# Editing a minibinder against a bacterial DUF1499 protein

The target was a bacterial protein containing a DUF1499 domain. Its site consisted mostly of loops, with a few strand residues, and mixed hydrophobic side chains with polar and charged groups.

Target sequence: MPIFSFSGQRPKTLGITDGKLAACPDSPNCVSSQASDTAHHVAAMTYGGSSAEALAKLKQVIEAMEETHLITETDDYLHAEFTSKLMGFVDDLECYLPPEKSIIHIRSASRLGQSDLGANRTRVEELRKRFNQLN

Starting binder, 82 residues long: QITLDFNDEDSFLDFAQKLDDRVDKRVKSDDEDDLLAALYDILKSFKDKGVSITFNFPGFDLDDDERKQAKKFVEFADEFFQ

Predicted complex (target, then binder):
């Protein structure tokens, strides 16, 4: 449990709408593989094999990362919360596996504030590294 | 002497994010006492350097839960600032 709970409210925009994760706001504390601008963009991940195998692997990696709590798991979507130890800031990580593609779209965003000191981008790159290392 | 004057939610939250980052670098455990000790040391260092911090809650545009947490933080830090 964090010492303070600056968690914010779970956004109502979480999930998939018309095949897309929510857009990033103007603030720099959001990255998305579906963003077109350099400030918010991160690369999507790719996988071999079935989407079910990729999802299971993705879940395993996310659950092994620090300060994580898996909130939603469906056949093509994951949502996990990452909570900081002192202040209890929550970042929402979302992964979407569109049908008939070997792509994982990713969004990672803080609920509160403006700057995340690069935390969301760092988290996505760590997720990518671990996912690619796991067979 | 340095005065940090937080009159809105973004400036407070940015400061809190920096404290969060500094504590994460000093403490790897989830133990409450270790986390509070690190926070104490950081705030004491600010006071020892003559930093003064003011929180102006009427200017904060936080929801009720966030405002409660901000007040809790200020009550914890009150012995070091004012």
């Amino acid at each position: 449990m964090p010492i303070f709970s600056f968690s914010g409210q779970r956004p109502k925009t979480l999930g998939i709408t018309d095949g897309k994760l929510a857009a990033c706001p103007d603030s720099p504390n959001c990255v998305s593989s579906q963003a077109s601008d350099t400030a918010h963009h991160v690369a999507a991940m790719t996988y071999g094999g079935s989407s079910a195998e990729a999802l299971a692997k993705l879940k395993q990696v996310i659950e092994a990362m620090e300060e994580t709590h898996l909130i939603t798991e469906t056949d093509d979507y994951l949502h996990a919360e990452f909570t900081s130890k002192l202040m209890g800031f929550v970042d929402d990580l979302e992964c979407y596996l569109p049908p008939e593609k070997s792509i994982i779209h990713i969004r990672s965003a803080s609920r509160l504030g403006q700057s995340d000191l690069g935390a969301n981008r760092t988290r996505v790159e760590e997720l990518r590294k671990r996912f690619n290392q796991l067979n | 002497q340095i005065t940090l004057d937080f009159n809105d939610e973004d400036s407070f939250l940015d400061f809190a994010q920096k404290l969060d980052d500094r504590v994460d670098k000093r403490v790897k455990s989830d133990d409450e006492d270790d986390l509070l000790a690190a926070l104490y040391d950081i705030l004491k260092s600010f006071k020892d350097k003559g930093v003064s911090i003011t929180f102006n809650f009427p200017g904060f545009d936080l929801d009720d839960d966030e405002r409660k947490q901000a007040k809790k933080f200020v009550e914890f830090a009150d012995e070091f600032f004012q």

Every effect on binding described here was computed from a model's assessment of a predicted structure, and nothing was measured. Each mutant was made from, and compared with, the best design so far, called the baseline. All edits were to the binder.

1. K72F replaced a helix 3 lysine that hydrogen-bonded to the backbone of target Ile3 and lay against Phe4. Predicted binding was reduced. The phenylalanine still met target Phe4 but could not form the hydrogen bond, which probably explained the loss.

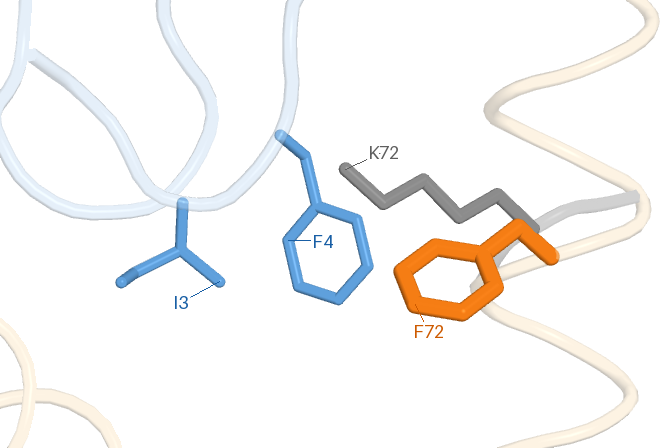
K72F is shown beside target Ile3 and Phe4, with the old side chain gray, the new one orange and target residues blue. The close-ups each come from a single predicted structure, whose polar contacts are dashed; only those that persist from model to model count as bonds in the text.

2. V27Q changed a loop valine that only grazed target Lys85. The edit was predicted to be harmful. Glutamine found no lasting partner, and binder Leu39 lost target Phe4, so the valine may have helped indirectly by positioning its neighbours.

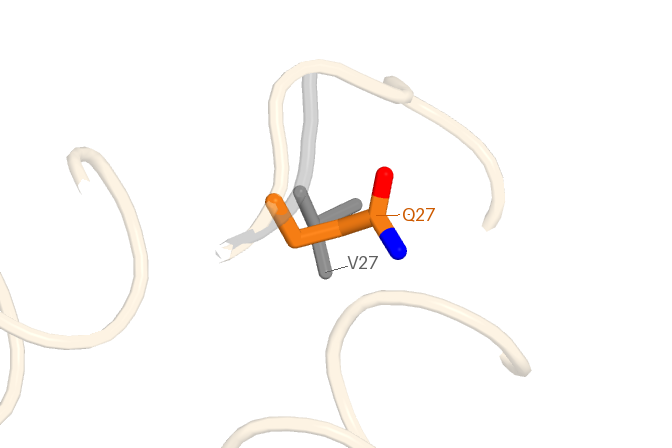
V27Q is shown with no target residue near enough to draw.

3. Q69N shortened a helix 3 glutamine that touched target Ser5 and Phe6 and hydrogen-bonded to the Ser5 backbone. This reduced predicted binding. Asparagine kept all those contacts, so they did not explain the result; perhaps the shorter side chain made them with poorer geometry.

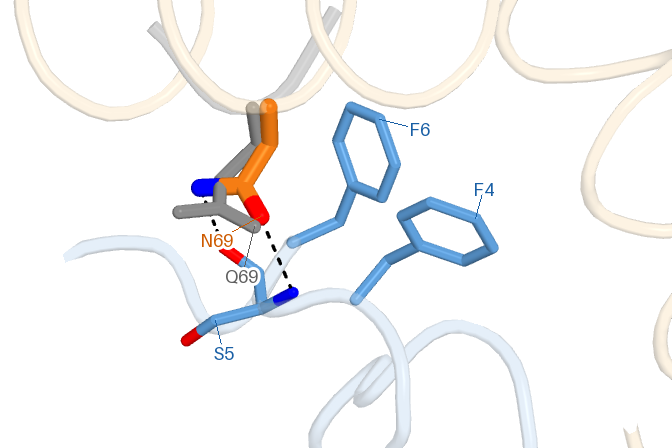
Q69N is shown with target Phe4, Ser5 and Phe6.

4. D20Y replaced a helix 1 aspartate that hydrogen-bonded to target Ser84 and the backbone of Leu86 and Met87, while resting against Met87 and Phe89. Predicted binding was sharply reduced, and the binder could not be placed reliably. A bulky ring presumably could not stand in for a small carboxylate in that network.

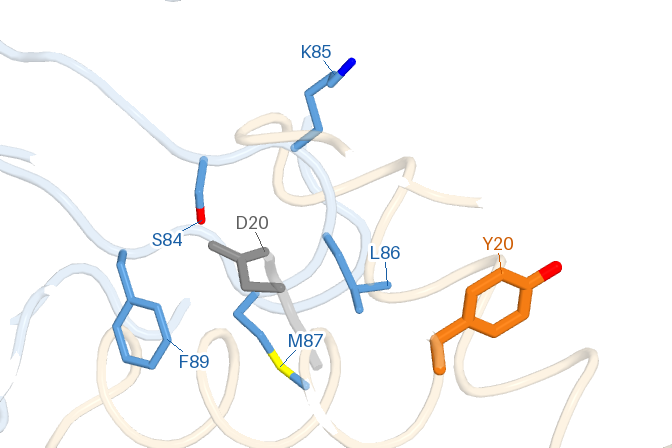
D20Y is laid onto the earlier pose, beside target Ser84, Lys85, Leu86, Met87 and Phe89.

5. D10E and V23W came together in helix 1, where Asp10 touched target Gln114 and Val23 touched target Leu86. The pair was predicted to be very harmful. No dependable pose emerged. Tryptophan may have crowded the target loop, but neither edit was tested alone.

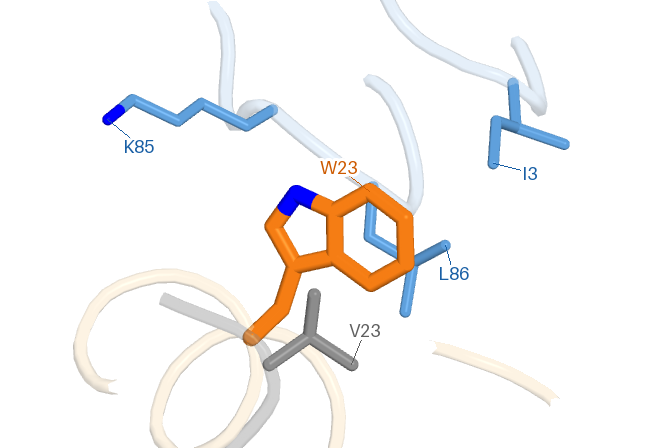
V23W is shown with target Ile3, Lys85 and Leu86.

6. D30S, at a loop aspartate that brushed target Lys85, was combined with Q69N, at the glutamine beside target Ser5 and Phe6. Predicted binding was reduced. Binder Asn69 kept those contacts, Ser30 hydrogen-bonded to target Glu67, and binder Asp14 to the backbone of target Ser115, while binder Glu66 lost target Leu112. The added bonds apparently did not offset Q69N.

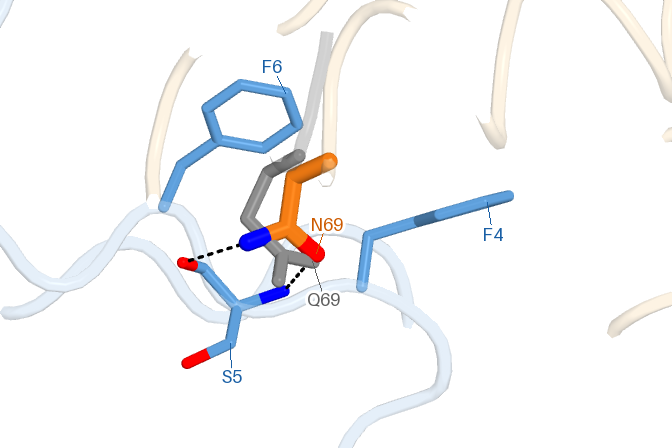
Q69N appears beside target Phe4, Ser5 and Phe6.

7. E32I put a hydrophobic side chain in place of a helix 2 glutamate lying against target Ile3. It was predicted to be harmful. That contact survived, but binder Asp10 lost target Gln114 and binder Leu39 lost target Phe4, suggesting that the branched side chain disturbed the wider fit.

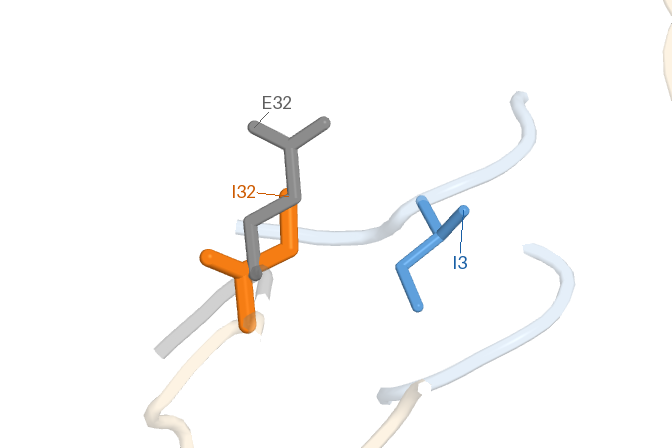
E32I is shown with target Ile3.

8. V23L enlarged the valine next to target Leu86, and L36K put a charge where a helix 2 leucine met target Ile3. Together they greatly reduced predicted binding and left the pose uncertain. Crowding, or a charge at a hydrophobic contact, could have been responsible.

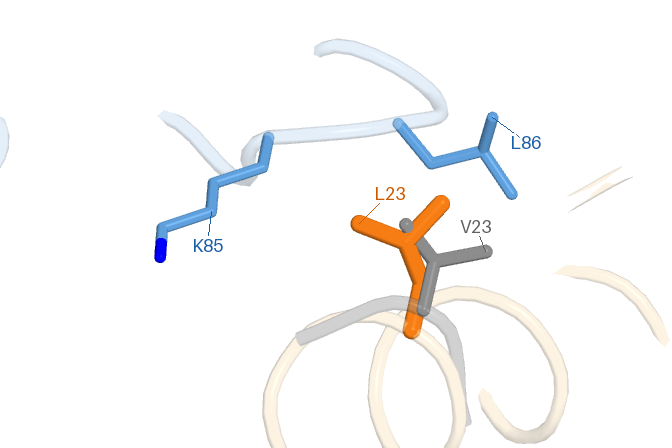
V23L is shown with target Lys85 and Leu86.

9. S52T added a methyl group to a strand 2 serine that had no consistent contact with the target. Predicted binding was essentially unchanged, and the edit was not kept. Threonine also stayed out of the interface, probably why it mattered so little.

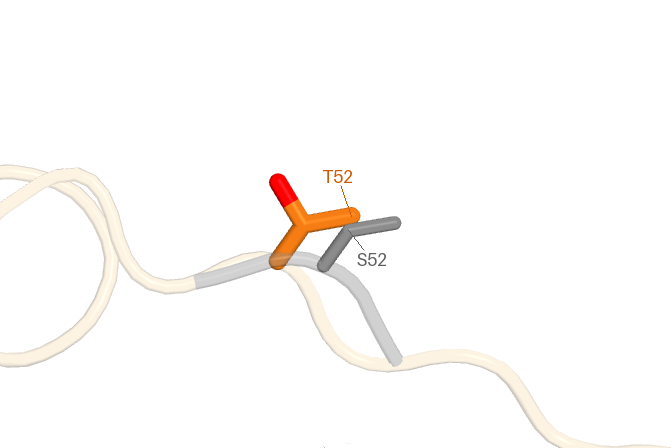
S52T is shown with no target residue in range.

10. L39F enlarged a helix 2 leucine that touched target Phe4 and Leu86. It was predicted to be harmless but no better, so the baseline stood. The ring kept both partners, and binder Phe76 reached target Phe4, while binder Asp10 lost target Gln114. There seemed to be room for extra hydrophobic bulk here, without net benefit.

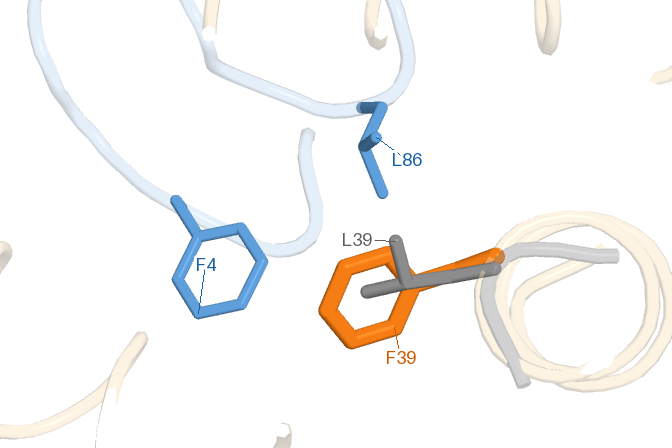
L39F is shown with target Phe4 and Leu86.

11. Q17W replaced a helix 1 glutamine lying against target Phe89, Asp116 and Leu117. Predicted binding was about unchanged, and the glutamine stayed. Tryptophan touched target Phe89, Ser110 and Asp116 and hydrogen-bonded to the Leu112 backbone. Binder Asp10 and Leu39 lost target Gln114 and Phe4, respectively, so gains and losses may have cancelled.

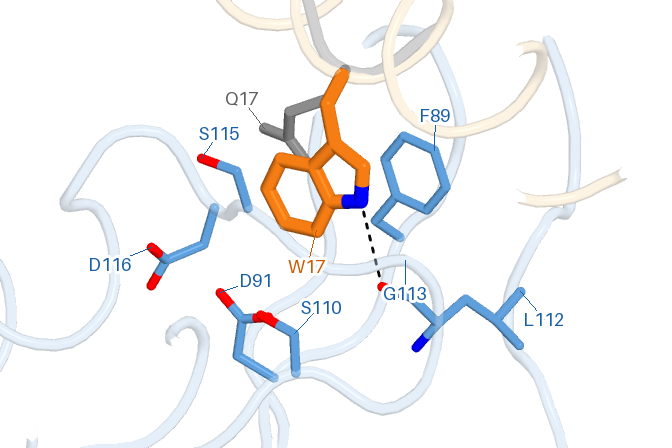
Q17W is shown with target residues including Phe89, Ser110, Leu112 and Asp116.

12. Q17R put arginine in place of that same glutamine, beside target Phe89, Asp116 and Leu117. Predicted binding was improved, and this mutant became the baseline. Arginine kept those neighbours and added a salt bridge to target Asp91 and a hydrogen bond to Ser110, although binder Leu39 lost target Phe4. The likely advantage was a charge pairing that neither glutamine nor tryptophan could offer.

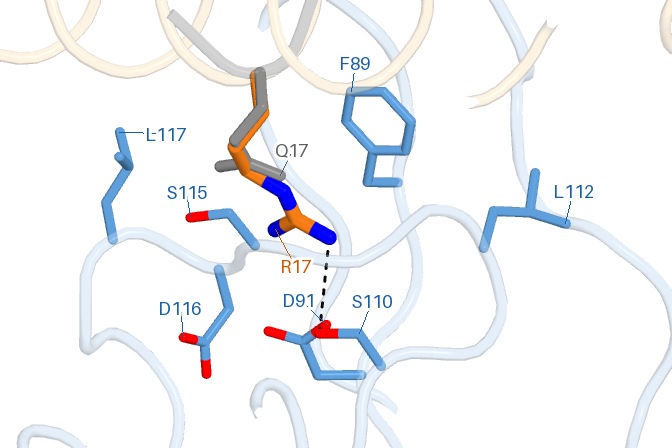
Q17R is shown with target residues including Phe89, Asp91, Ser110, Asp116 and Leu117.

13. D10Q changed the aspartate near target Gln114, while Q69L removed the amide bonded to the backbone of target Ser5. The combination was predicted to be very harmful. Binder Gln10 touched target Gly113, and binder Leu69 stayed against target Ser5 and Phe6 without the hydrogen bond. Binder Lys72 lost target Ile3 and Phe4, and binder Glu66 traded target Leu112 for a bond to the Gly8 backbone. Helix 3 had probably loosened its grip, though neither edit could be singled out.

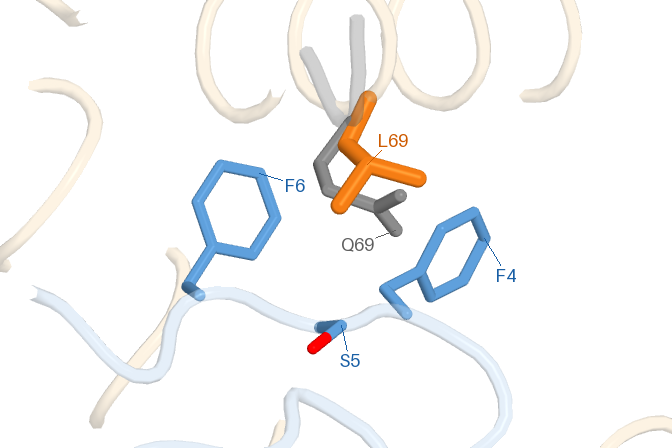
Q69L is shown with target Phe4, Ser5 and Phe6.

14. F60D, at a loop phenylalanine with no regular target partner, accompanied Q69N, at the glutamine against target Ser5 and Phe6. Predicted binding was reduced. Binder Asp60 stayed off the interface, while Asn69 kept the glutamine's contacts and added target Phe4. Given its earlier showing, Q69N may have sufficed to cause the loss.

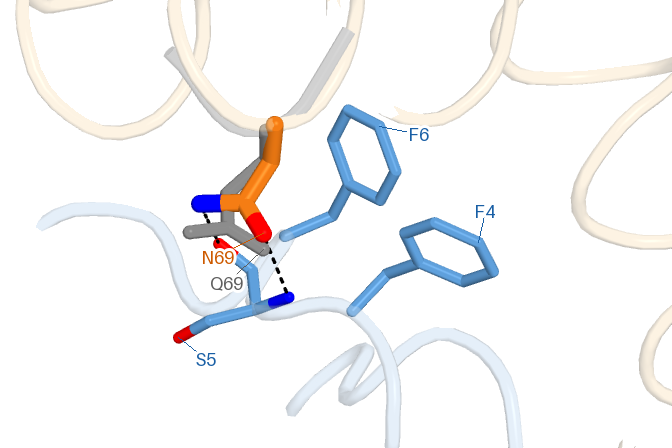
Q69N is drawn alongside target Phe4, Ser5 and Phe6.

15. L13F changed a helix 1 leucine that by now sat among target Phe6, Phe89, Leu112 and Gly113, and K72R changed the lysine holding target Ile3 and Phe4. The pair was predicted to be helpful, and both joined Q17R in the baseline. Each new residue kept the old contacts, including the bond to the backbone of target Ile3. Binder Asp10 gained target Gly113 and a hydrogen bond to Gln114, which binder Asp14 now touched too. Binder Arg17 lost target Ser110 and Leu117, and binder Glu66 lost target Leu112. The ring may have suited its aromatic neighbours, and arginine remained a hydrogen-bond donor, but the credit could not be divided.

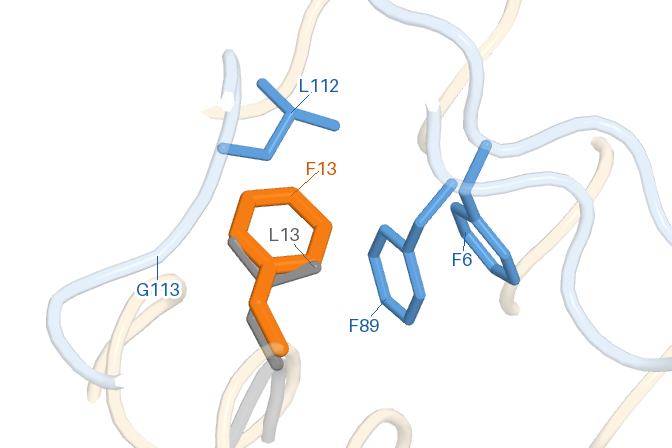
L13F is shown with target Phe6, Phe89, Leu112 and Gly113.

16. Q69N was tried alone on this baseline, at the glutamine touching target Ser5 and Phe6. It reduced predicted binding. Asparagine kept those contacts and the backbone bond and added target Phe4, but binder Asp14 no longer rested against target Ser115, and binder Lys28 lost its backbone bond to target Lys85. Satisfying the shorter side chain may have strained the fit elsewhere.

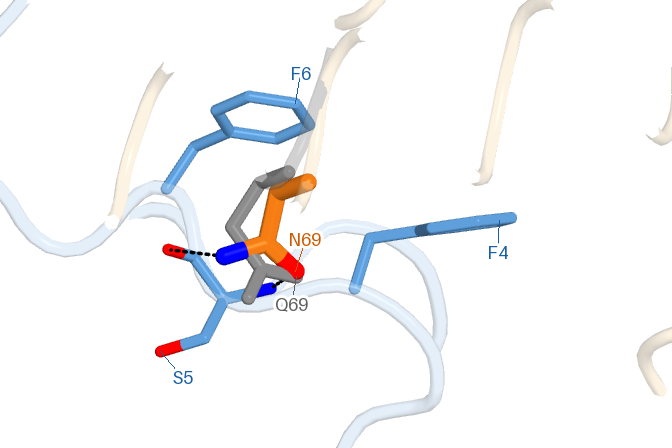
Q69N is seen next to target Phe4, Ser5 and Phe6.

17. V23S made the valine against target Leu86 smaller and polar, and A70L enlarged a helix 3 alanine against target Phe6. Predicted binding was greatly reduced. The pose shifted, leaving binder Ser23 without a stable partner and Leu70 just skimming target Met87. Binder Asp10, Leu19 and Asp30 lost target Gly113, Met87 and Lys85, respectively. Lost hydrophobic contact, added bulk or both may have displaced the binder.

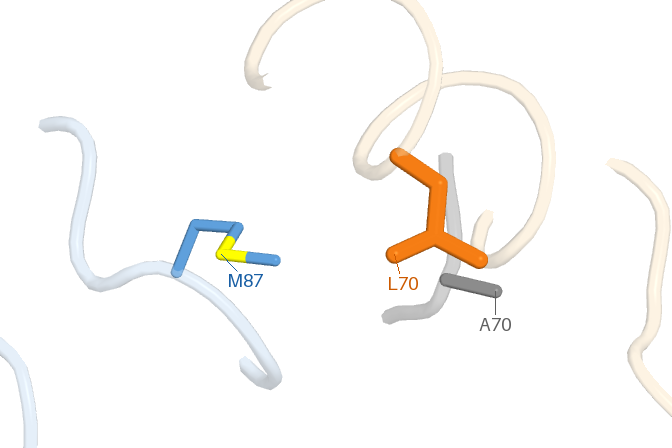
A70L is shown near target Met87, with the old binder laid onto the new pose.

The best design overall was mutant 15, carrying L13F, Q17R and K72R. Its predicted binding was improved over the start, and its interface was modelled with confidence.

Final sequence: QITLDFNDEDSFFDFARKLDDRVDKRVKSDDEDDLLAALYDILKSFKDKGVSITFNFPGFDLDDDERKQAKRFVEFADEFFQ

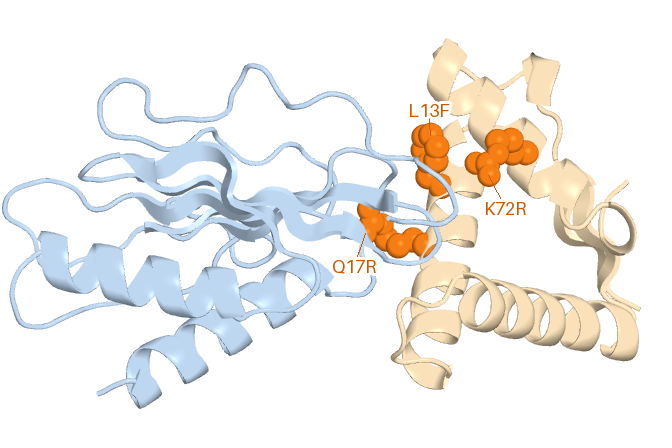
The whole final complex is shown with the target pale blue, the binder pale orange and side chains that differ from the start as orange spheres.

What, then, did this target want? On binder helix 1, the predictions favored a small carboxylate, Asp20, bonded to target Ser84 and the Met87 backbone, and a long positive side chain at position 17 to reach target Asp91. Around these they favored hydrophobic contact, with binder Phe13 against target Phe6 and Phe89, and binder Val23 against target Leu86. Helix 2 supplied leucines for target Ile3 and Leu86, and binder position 39 also accepted phenylalanine.

On helix 3, the predictions favored long side chains able to hydrogen-bond to the target's N-terminal backbone: glutamine at 69 and lysine or arginine at 72. The benefit of binder Arg72 and Phe13 was seen only as a pair.

The predictions argued against shortening binder Gln69, putting aromatic rings at 20 or 72, and using glutamine at 27 or isoleucine at 32. Every mutant that altered binder Val23 fared much worse, as did those with lysine at 36 or leucine at 69 or 70, though all were double edits. Extra contacts alone did not ensure better predicted binding; the favored designs kept the backbone hydrogen bonds of positions 20, 69 and 72 while adding a matching charge.